# Redesigning a small helical binder against a LysR-type regulator, one mutant at a time

The surface covered here is a strip of helix and loop on a bacterial protein. It is rich in lysine and arginine, it carries a pair of neighboring prolines that offer a nonpolar patch, and small polar residues lie around them. The target is a LysR family transcriptional regulator from Bacillota, a family that grips DNA through a helix-turn-helix domain. The binder is a minibinder of 86 residues. All structures and outcomes below are computed, not measured: each effect comes from comparing how well a model rates the interface before and after a change.

Target sequence: MELRQLSYFTTIVNEGNISQAAKKLNISQPPLSHQMKLLEAELGVTLFERGSRHIRLTPAGKTFYDRALAILDLSQTARTELTAQKQEIQGVVRLGIISSAVDL

Starting binder sequence: SNDELEDAYTDFWDLVLDGAPFEELKEKLDELMDIGGASEEERAEIREHFEEARPRIESGDFDFENNEPLAEYAQVLKEFFEEANQ

Modelled complex:
């Protein structure tokens, strides 16, 4: 299970239409559909209800959507925390320089 | 309608990826081409590429990046779909 597959899945759900999701992701529709079938096979569940242009989630699909968002958010939070630590270190150095100039 | 064309395109690929019998895929491909208003030249090109991709479709090996007959078929059908959907 890859973060890319979770991003594909949540994008399909958010767009409500696989054609629009493929456009947003800048990929063609067949590999997008294929990756979703691989994800369903790995999880052992069906995530999407069949037979509708509008995307409809199964109960498992609804559960997985909430978990996929949480996983993607945690991944982004980790990156943001590292960026904030870098900015905090850089900010302390800059404040030190400004404080020296003001003391003059 | 564009909605009907989009549904037919999506349904066709779902059937391919689900391993539907090739005769059923042929019927769905013809339906898609009818909805999209394919010319006889377009139909001939699409069918030719579809038959070339048949062994890969039937085996279920869907490597769209490295399987040249499959990738070419997907591209030809995508070009038809996008032109018809404009």
């Amino acid at each position: 299970m890859e973060l890319r597959q979770l991003s594909y899945f949540t994008t399909i759900v958010n767009e409500g239409n696989i054609s629009q999701a493929a456009k947003k992701l800048n990929i063609s529709q067949p590999p997008l559909s294929h990756q979703m079938k691989l994800l369903e096979a790995e999880l052992g569940v069906t995530l999407f209800e069949r037979g509708s242009r509008h995307i409809r989630l199964t109960p498992a699909g609804k559960t997985f959507y909430d978990r996929a968002l949480a996983i993607l958010d945690l991944s982004q939070t980790a990156r943001t925390e590292l960026t904030a630590q870098k900015q905090e270190i850089q900010g302390v150095v800059r404040l030190g320089i400004i404080s020296s100039a003001v003391d003059l | 309608s564009n909605d009907e064309l989009e549904d037919a395109y999506t349904d066709f690929w779902d059937l391919v990826l689900d391993g539907a019998p090739f005769e059923e895929l042929k019927e769905k491909l013809d339906e898609l081409m009818d909805i999209g208003g394919a010319s006889e030249e377009e139909r001939a090109e699409i069918r030719e590429h579809f038959e070339e991709a048949r062994p890969r479709i039937e085996s279920g090996d869907f490597d769209f990046e490295n399987n040249e007959p499959l990738a070419e078929y997907a591209q030809v059908l995508k070009e038809f779909f996008e032109e018809a959907n404009q």

On the target, the prolines are Pro30 and Pro31, followed along the same helix by Ser33, His34 and Lys37. Arg50 and Arg53 sit in a nearby loop. The starting binder covers this strip mainly with its helix 1. There, Asp3, Asp14 and Asp18 form salt bridges with the target's basic residues, while Trp13 and Leu17 pack against its helix. Phe62 and Phe64, in a binder loop, cover His34 and the prolines, and Lys78 on helix 4 touches Ser28. Each mutant below is compared with the best design so far, and its changes are kept only if it ranks higher.

Mutant 1. The changes are E6R + F62R, on helix 1 and in the loop. The pair is expected to reduce affinity by a large margin, so neither is kept. In the starting binder, Glu6 only grazes the target's Asn17 and Ser19, while Phe62 packs against His34 and hydrogen bonds to it through its backbone. The mutant's pose is too uncertain to show new contacts. A likely reason is charge: two arginines are added facing a target surface that is already positive.

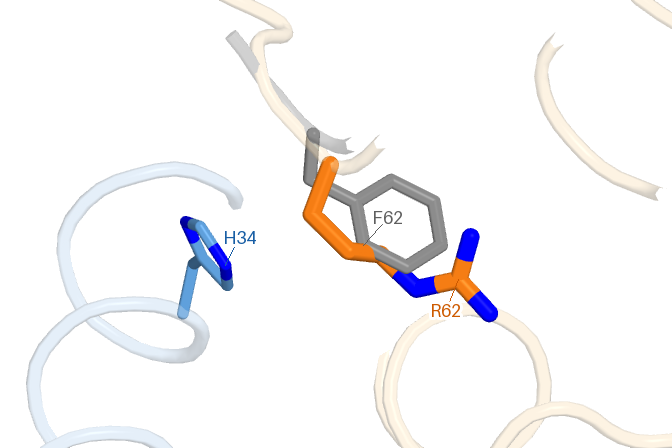
F62R near the target's His34, with the old side chain in gray, the new one in orange and the target residue in blue. In every panel, a dashed line is a polar contact in that particular model; some don't hold up in repeat predictions, and the text doesn't count them.

Mutant 2. Here the changes are T10V + F62N. Predicted affinity falls, and the starting binder remains the best design so far. Thr10, on helix 1, packs on the target's Ile18 and hydrogen bonds to Gln29; Phe62 keeps its place against His34. The model gives no reliable placement for either replacement. Valine lacks threonine's hydroxyl and asparagine lacks the aromatic ring, so both positions probably lose something useful, though the pair cannot say which matters more.

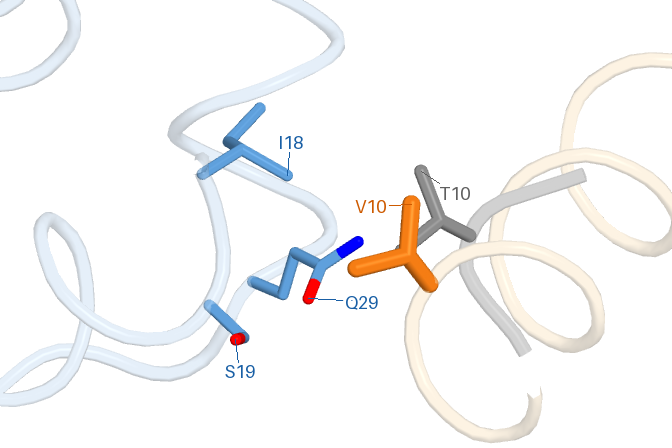
T10V beside the target's Ile18, Ser19 and Gln29.

Mutant 3. This one combines L17F + F64Y, and it ranks far lower than the best design so far, which stands. Leu17 on helix 1 packs on the target's Ser33, His34 and Lys37, and Phe64 in the loop lies on Pro30, Pro31 and His34. What the new side chains touch cannot be read with confidence. One plausible cost is the hydroxyl that tyrosine brings to a largely nonpolar contact with the prolines.

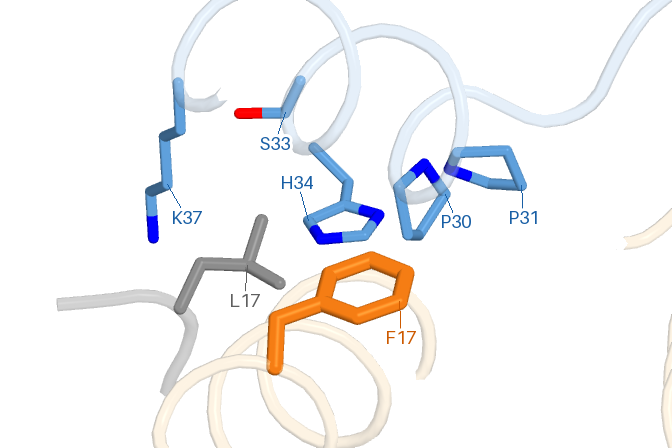
L17F against the target's Pro30, Pro31, Ser33, His34 and Lys37.

Mutant 4. D3W + E6N changes two acidic residues near the start of helix 1. A large drop in affinity is predicted, and both changes are discarded. Asp3 packs on the target's Arg53 and forms a salt bridge with it, whereas Glu6 has only a marginal contact with Asn17 and Ser19. The new pose is not dependable. Still, neither tryptophan nor asparagine carries a negative charge, which probably weakens the attraction to this basic target.

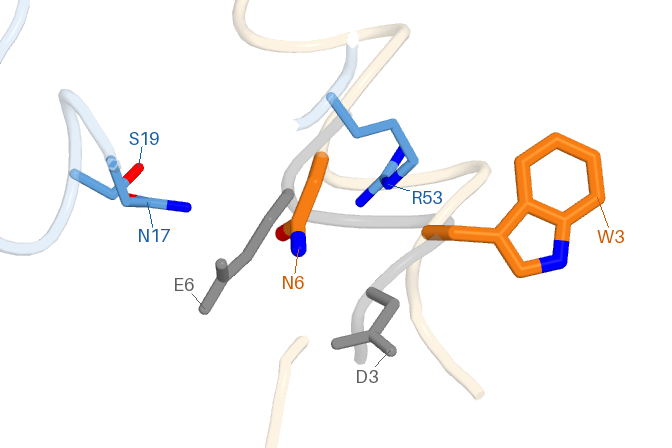
D3W and E6N near the target's Asn17, Ser19 and Arg53.

Mutant 5. The changes are G19Q + F64Y, both in loops. Together they are expected to reduce affinity greatly, so the starting binder is retained. Gly19 has no steady contact with the target; Phe64 has its packing on Pro30, Pro31 and His34. No trustworthy contacts emerge for the mutant. The added polarity at position 64 may again be a burden, but glutamine's larger side chain at position 19 could also contribute.

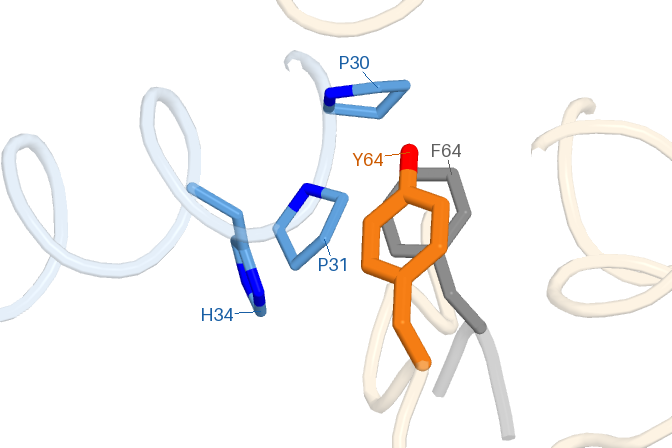
F64Y over the target's Pro30, Pro31 and His34.

Mutant 6. In L17K + D18E, two neighbors at the end of helix 1 change. The mutant ranks far lower and is set aside. Leu17 packs on the target's Ser33, His34 and Lys37, while Asp18 makes salt bridges with Lys37 and Arg50. The model does not settle on a clear arrangement for the replacements. Glutamate preserves the charge at 18, but lysine at 17 puts a positive charge close to the target's Lys37, a probable source of repulsion.

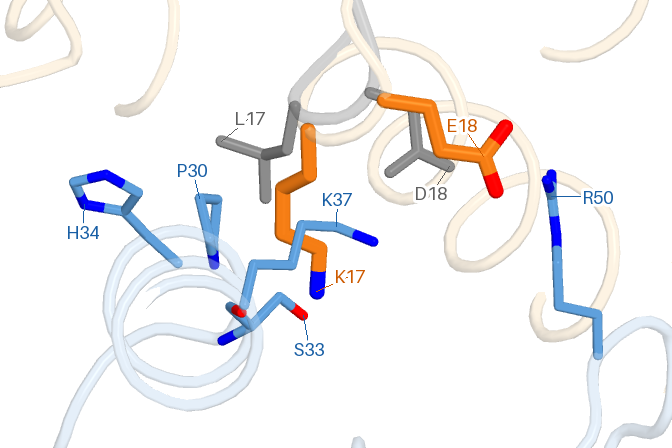
L17K and D18E near the target's Pro30, Ser33, His34, Lys37 and Arg50, laid onto the earlier pose.

Mutant 7. Next come D14Q + L17Y, both on helix 1. Predicted affinity falls sharply, and neither change is carried forward. Asp14 holds a salt bridge with the target's Lys37, and Leu17 packs on that same lysine as well as on Ser33 and His34. The mutant's contacts remain unresolved. Glutamine is uncharged and so cannot maintain the salt bridge, which may account for part of the loss; tyrosine's share is not separable.

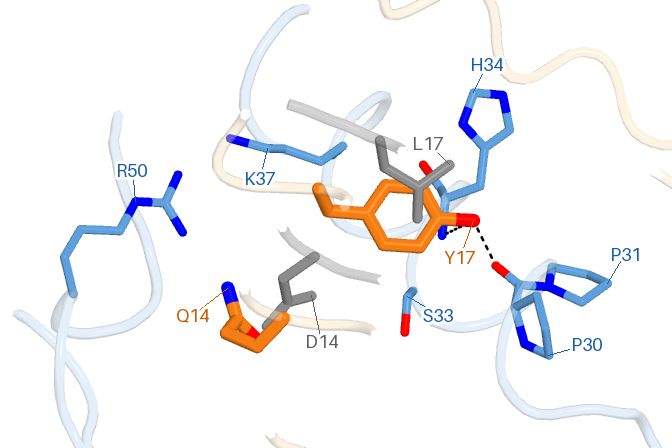
D14Q and L17Y near the target's Pro30, Pro31, Ser33, His34, Lys37 and Arg50.

Mutant 8. D3E + W13Y alters an acidic residue and an aromatic one on helix 1. The result is a much lower rank, leaving the starting binder in place. Asp3 packs on and forms a salt bridge with the target's Arg53, and Trp13 packs on Pro30. The new contacts are not modelled with confidence. Since glutamate keeps the negative charge, the smaller ring of tyrosine against Pro30 is a reasonable suspect, but not a proven one.

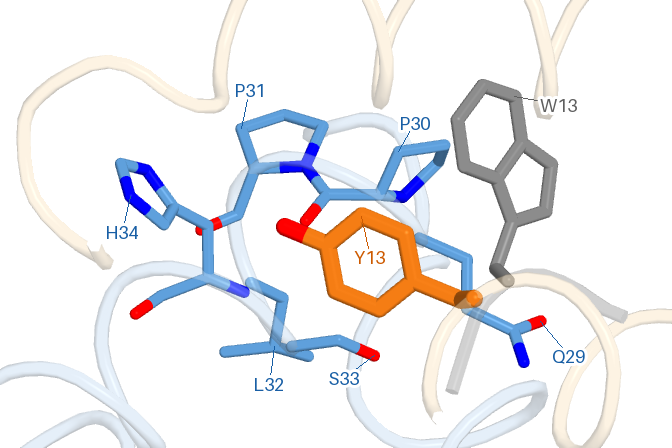
W13Y near the target's Gln29, Pro30, Pro31, Leu32, Ser33 and His34, laid onto the earlier pose.

Mutant 9. A single change, K78D, is made on helix 4. It is expected to enhance affinity and becomes the best design so far. Lys78 packs on the target's Ser28, and Asp78 does the same, while Asp18 elsewhere loses its salt bridge with Arg50. The listed contacts therefore do not explain the gain. The likeliest reason is overall charge: a positive side chain gives way to a negative one facing a basic target.

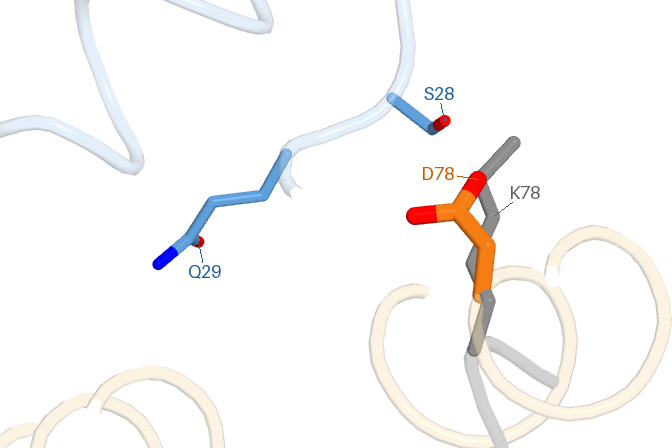
K78D beside the target's Ser28 and Gln29.

Mutant 10. On top of K78D, the changes are D14W + F62H. Affinity is predicted to drop by a wide margin, so K78D alone carries on. Asp14 supplies a salt bridge to the target's Lys37; Phe62 packs on His34 and hydrogen bonds to it through its backbone. The modelled pose is too unsure to show what replaces these contacts. Histidine is more polar than phenylalanine and may suit this packing less well, but the tryptophan was changed at the same time.

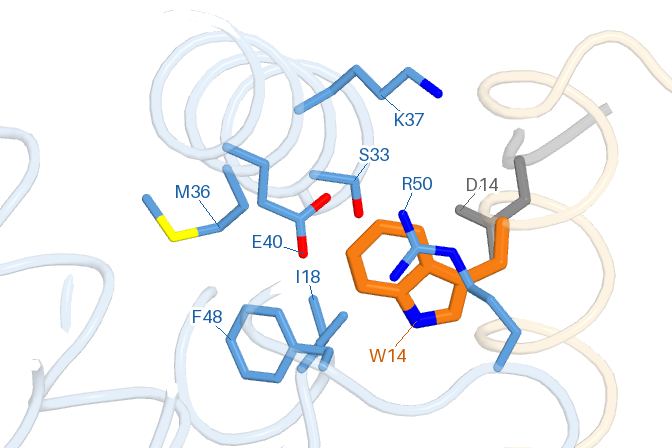
D14W near the target's Ile18, Ser33, Met36, Lys37, Glu40, Phe48 and Arg50.

Mutant 11. D7Q + L17I is tried on helix 1. It ranks lower than the best design so far and is dropped. Here the contacts are readable. Asp7 packs on the target's Arg53 and forms a salt bridge with it; Gln7 keeps only the packing. Ile17 still touches Ser33, His34 and Lys37, as Leu17 does, yet Asp14 loses its salt bridge with Lys37. The missing negative charge at position 7 probably contributes.

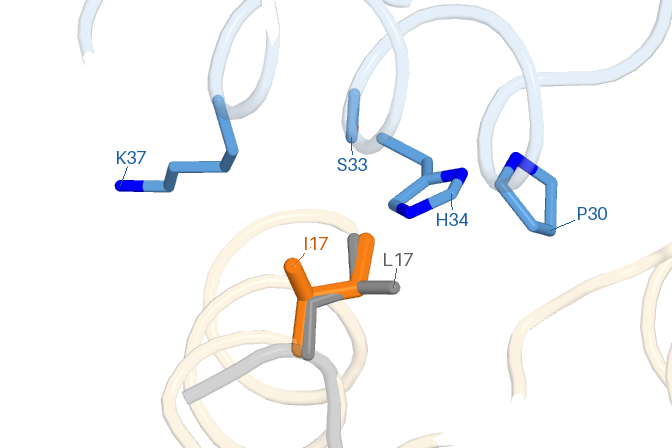
L17I against the target's Pro30, Ser33, His34 and Lys37.

Mutant 12. The changes are D7E + F64Y. They are expected to reduce affinity by a large amount, and K78D remains the only change kept. Asp7 has its packing and salt bridge with the target's Arg53, and Phe64 covers Pro30, Pro31 and His34. No firm picture of the new contacts is available. Glutamate retains the charge, so tyrosine's extra polarity over the prolines is the easier explanation, without excluding an effect of glutamate's greater length.

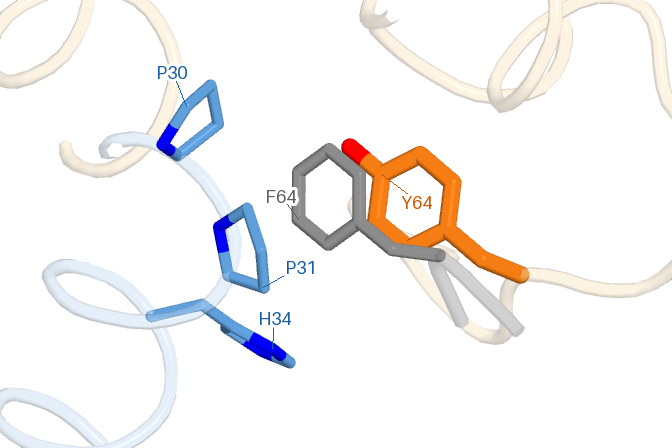
F64Y over the target's Pro30, Pro31 and His34, laid onto the earlier pose.

Mutant 13. A44E is made alone on helix 3. Predicted affinity is essentially unchanged, and the change is not kept. Neither Ala44 nor Glu44 has a steady contact with the target, which fits the flat result: a residue away from the interface has little direct influence on it.

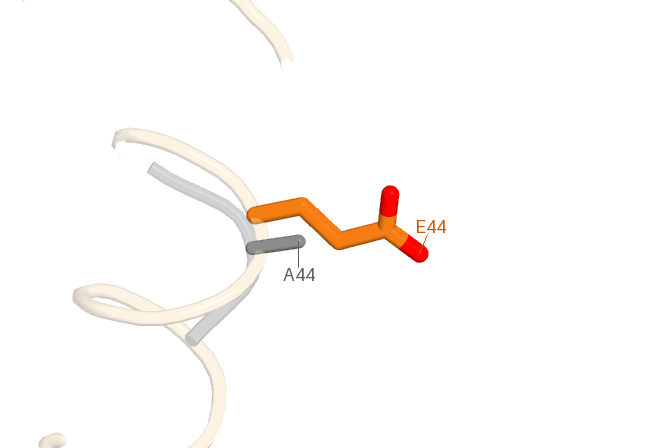
A44E, with no target residue close enough to be drawn.

Mutant 14. D11N + D14W replaces two aspartates on helix 1. It ranks higher, and both changes join K78D in the best design so far. Asp11 has no steady contact, but the side chain of Asn11 hydrogen bonds to the target's backbone at Gly51 and Ser52. Asp14 gives up its salt bridge with Lys37, while Trp14 packs on Ile18, Ser33, Met36, Phe48 and Arg50. Asp18 also regains its salt bridge with Arg50, and Ala74 packs on Pro30. Broad aromatic packing probably repays the lost charge, though the two changes are not tested apart.

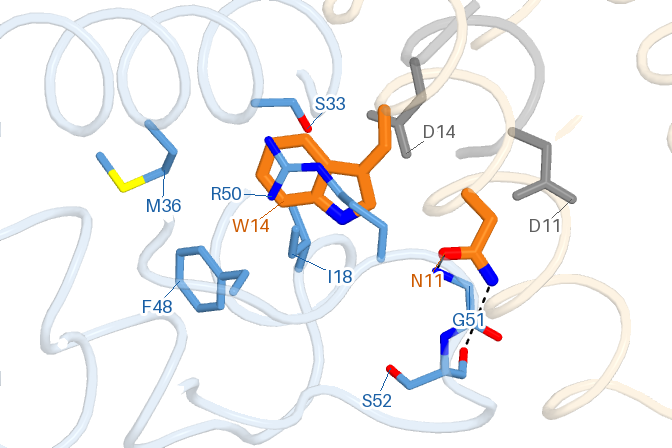
D11N and D14W near the target's Ile18, Ser33, Met36, Phe48, Arg50, Gly51 and Ser52.

Mutant 15. D3E + E82K changes the first helix and the last. The pair is expected to enhance affinity, and both changes are kept. The changed residues offer little explanation: position 3 merely grazes the target's His54 before and after, and Lys82 loses the salt bridge Glu82 made with Lys23. Elsewhere, Glu6 gains a hydrogen bond to Gln20 and Asp78 packs on Pro30, while Trp14 lets go of Ser33. Those gains may help, but what links them to the changes is unclear.

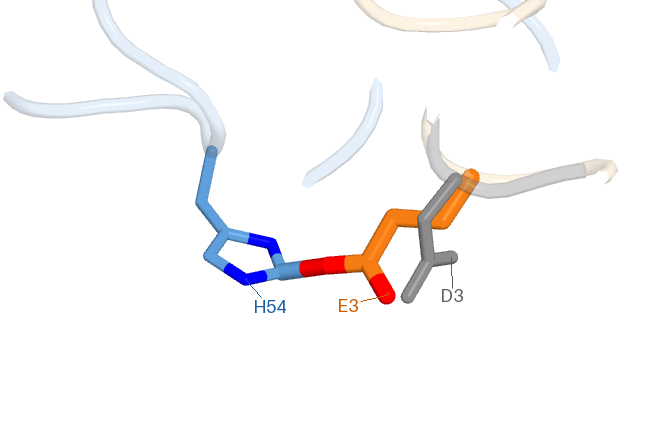
D3E near the target's His54.

Mutant 16. D78F is a single change on helix 4. The mutant ranks far lower and is rejected. Asp78 packs on the target's Ser28 and Pro30, and the model cannot place Phe78 reliably. The aspartate's negative charge is gone, and a large nonpolar ring takes its place, a likely mismatch with this basic, partly polar surface.

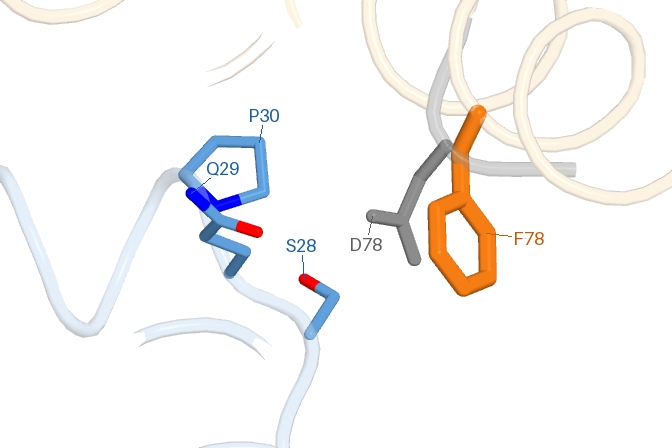
D78F beside the target's Ser28, Gln29 and Pro30.

Mutant 17. E6D + D78K pairs a shortened acid on helix 1 with a reversed charge on helix 4. Predicted affinity falls steeply, so neither is kept. Glu6 hydrogen bonds to the target's Asn17 and Gln20 and packs on Ser19; Asp6 retains only the bond to Asn17. Lys78 barely reaches Ser28 and loses Pro30. Asn11 also loses its contacts with Gly51 and Ser52. Aspartate's shorter side chain and lysine's positive charge are both plausible causes.

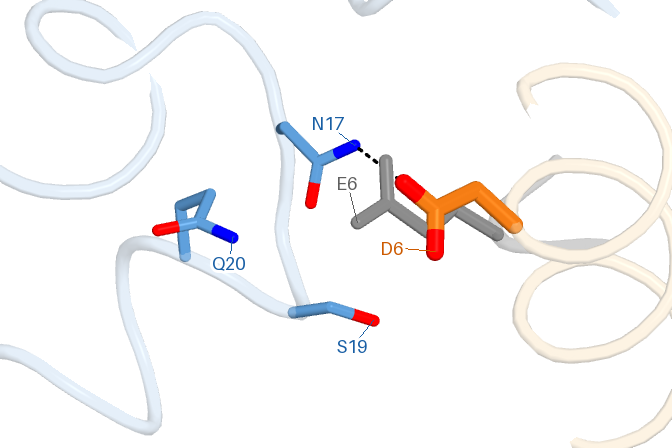
E6D near the target's Asn17, Ser19 and Gln20.

Mutant 18. The changes are L17F + F81R, on helices 1 and 4. A large loss of affinity is predicted, and the best design so far is unchanged. Phe17 keeps Leu17's contacts with the target's Ser33, His34 and Lys37 and adds Pro30. Phe81 packs on Ser19, whereas Arg81 has only slight contact with Ser19 and Gln29. Glu6 exchanges its bonds to Asn17 and Gln20 for one to Ser19, and Asn11 loses its bond to Gly51. The added positive charge at 81 is a likely cost, but Phe17 is not cleared.

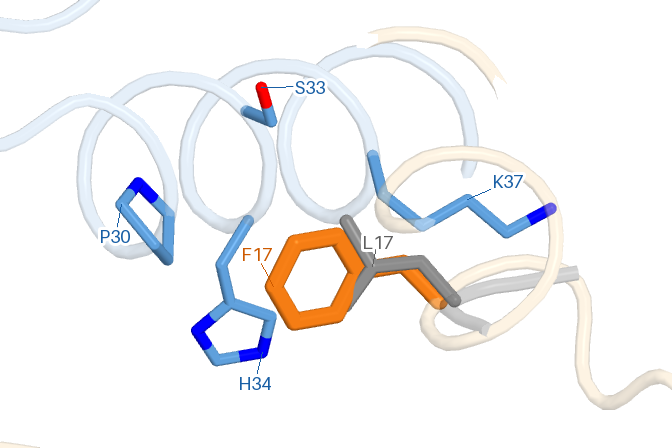
L17F against the target's Pro30, Ser33, His34 and Lys37.

The best design overall is therefore the one from mutant 15, carrying D3E, D11N, D14W, K78D and E82K. It is predicted to bind far better than the starting binder.

Final binder sequence: SNEELEDAYTNFWWLVLDGAPFEELKEKLDELMDIGGASEEERAEIREHFEEARPRIESGDFDFENNEPLAEYAQVLDEFFKEANQ

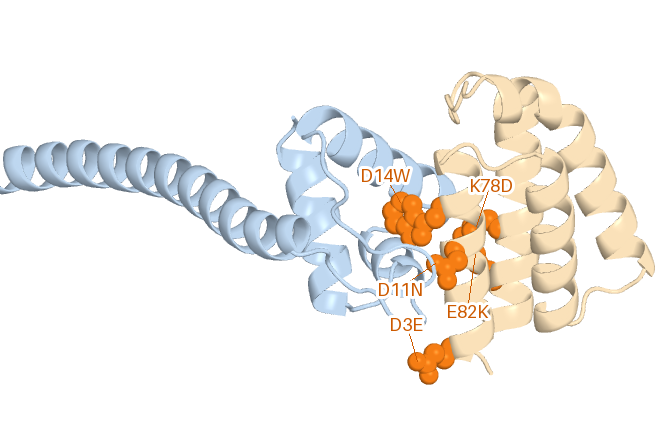
The whole final complex, with the target in pale blue, the binder in pale orange and the side chains that differ from the start shown as orange spheres.

What does this target want from a binder? The predictions favor nonpolar and aromatic side chains over its prolines and the helix that follows them. On the binder, that means Trp13, Leu17, Phe62 and Phe64. Every replacement tried at these four positions sits in a losing mutant, though always beside another change, so the case for each is suggestive. Trp14 extends this packing toward the target's Met36 and Phe48; it succeeds with Asn11 and fails with His62, so its value may depend on its partners.

Around that core, the predictions favor acids facing the target's basic residues: Asp7 near Arg53, and Asp18 with Lys37 and Arg50. Position 78 gives the clearest evidence, because aspartate beats lysine and phenylalanine in single changes. Glu6, Thr10 and Asn11 serve the polar edge through hydrogen bonds, and the length of glutamate appears to suit position 6.

The main things to avoid are new positive charges at the contact surface, polar groups over the prolines, and the loss of acids that face arginine or lysine. Charge is not a complete rule, since E82K belongs to a favored pair despite losing a salt bridge. Positions without target contact, such as 44, seem to offer little to gain.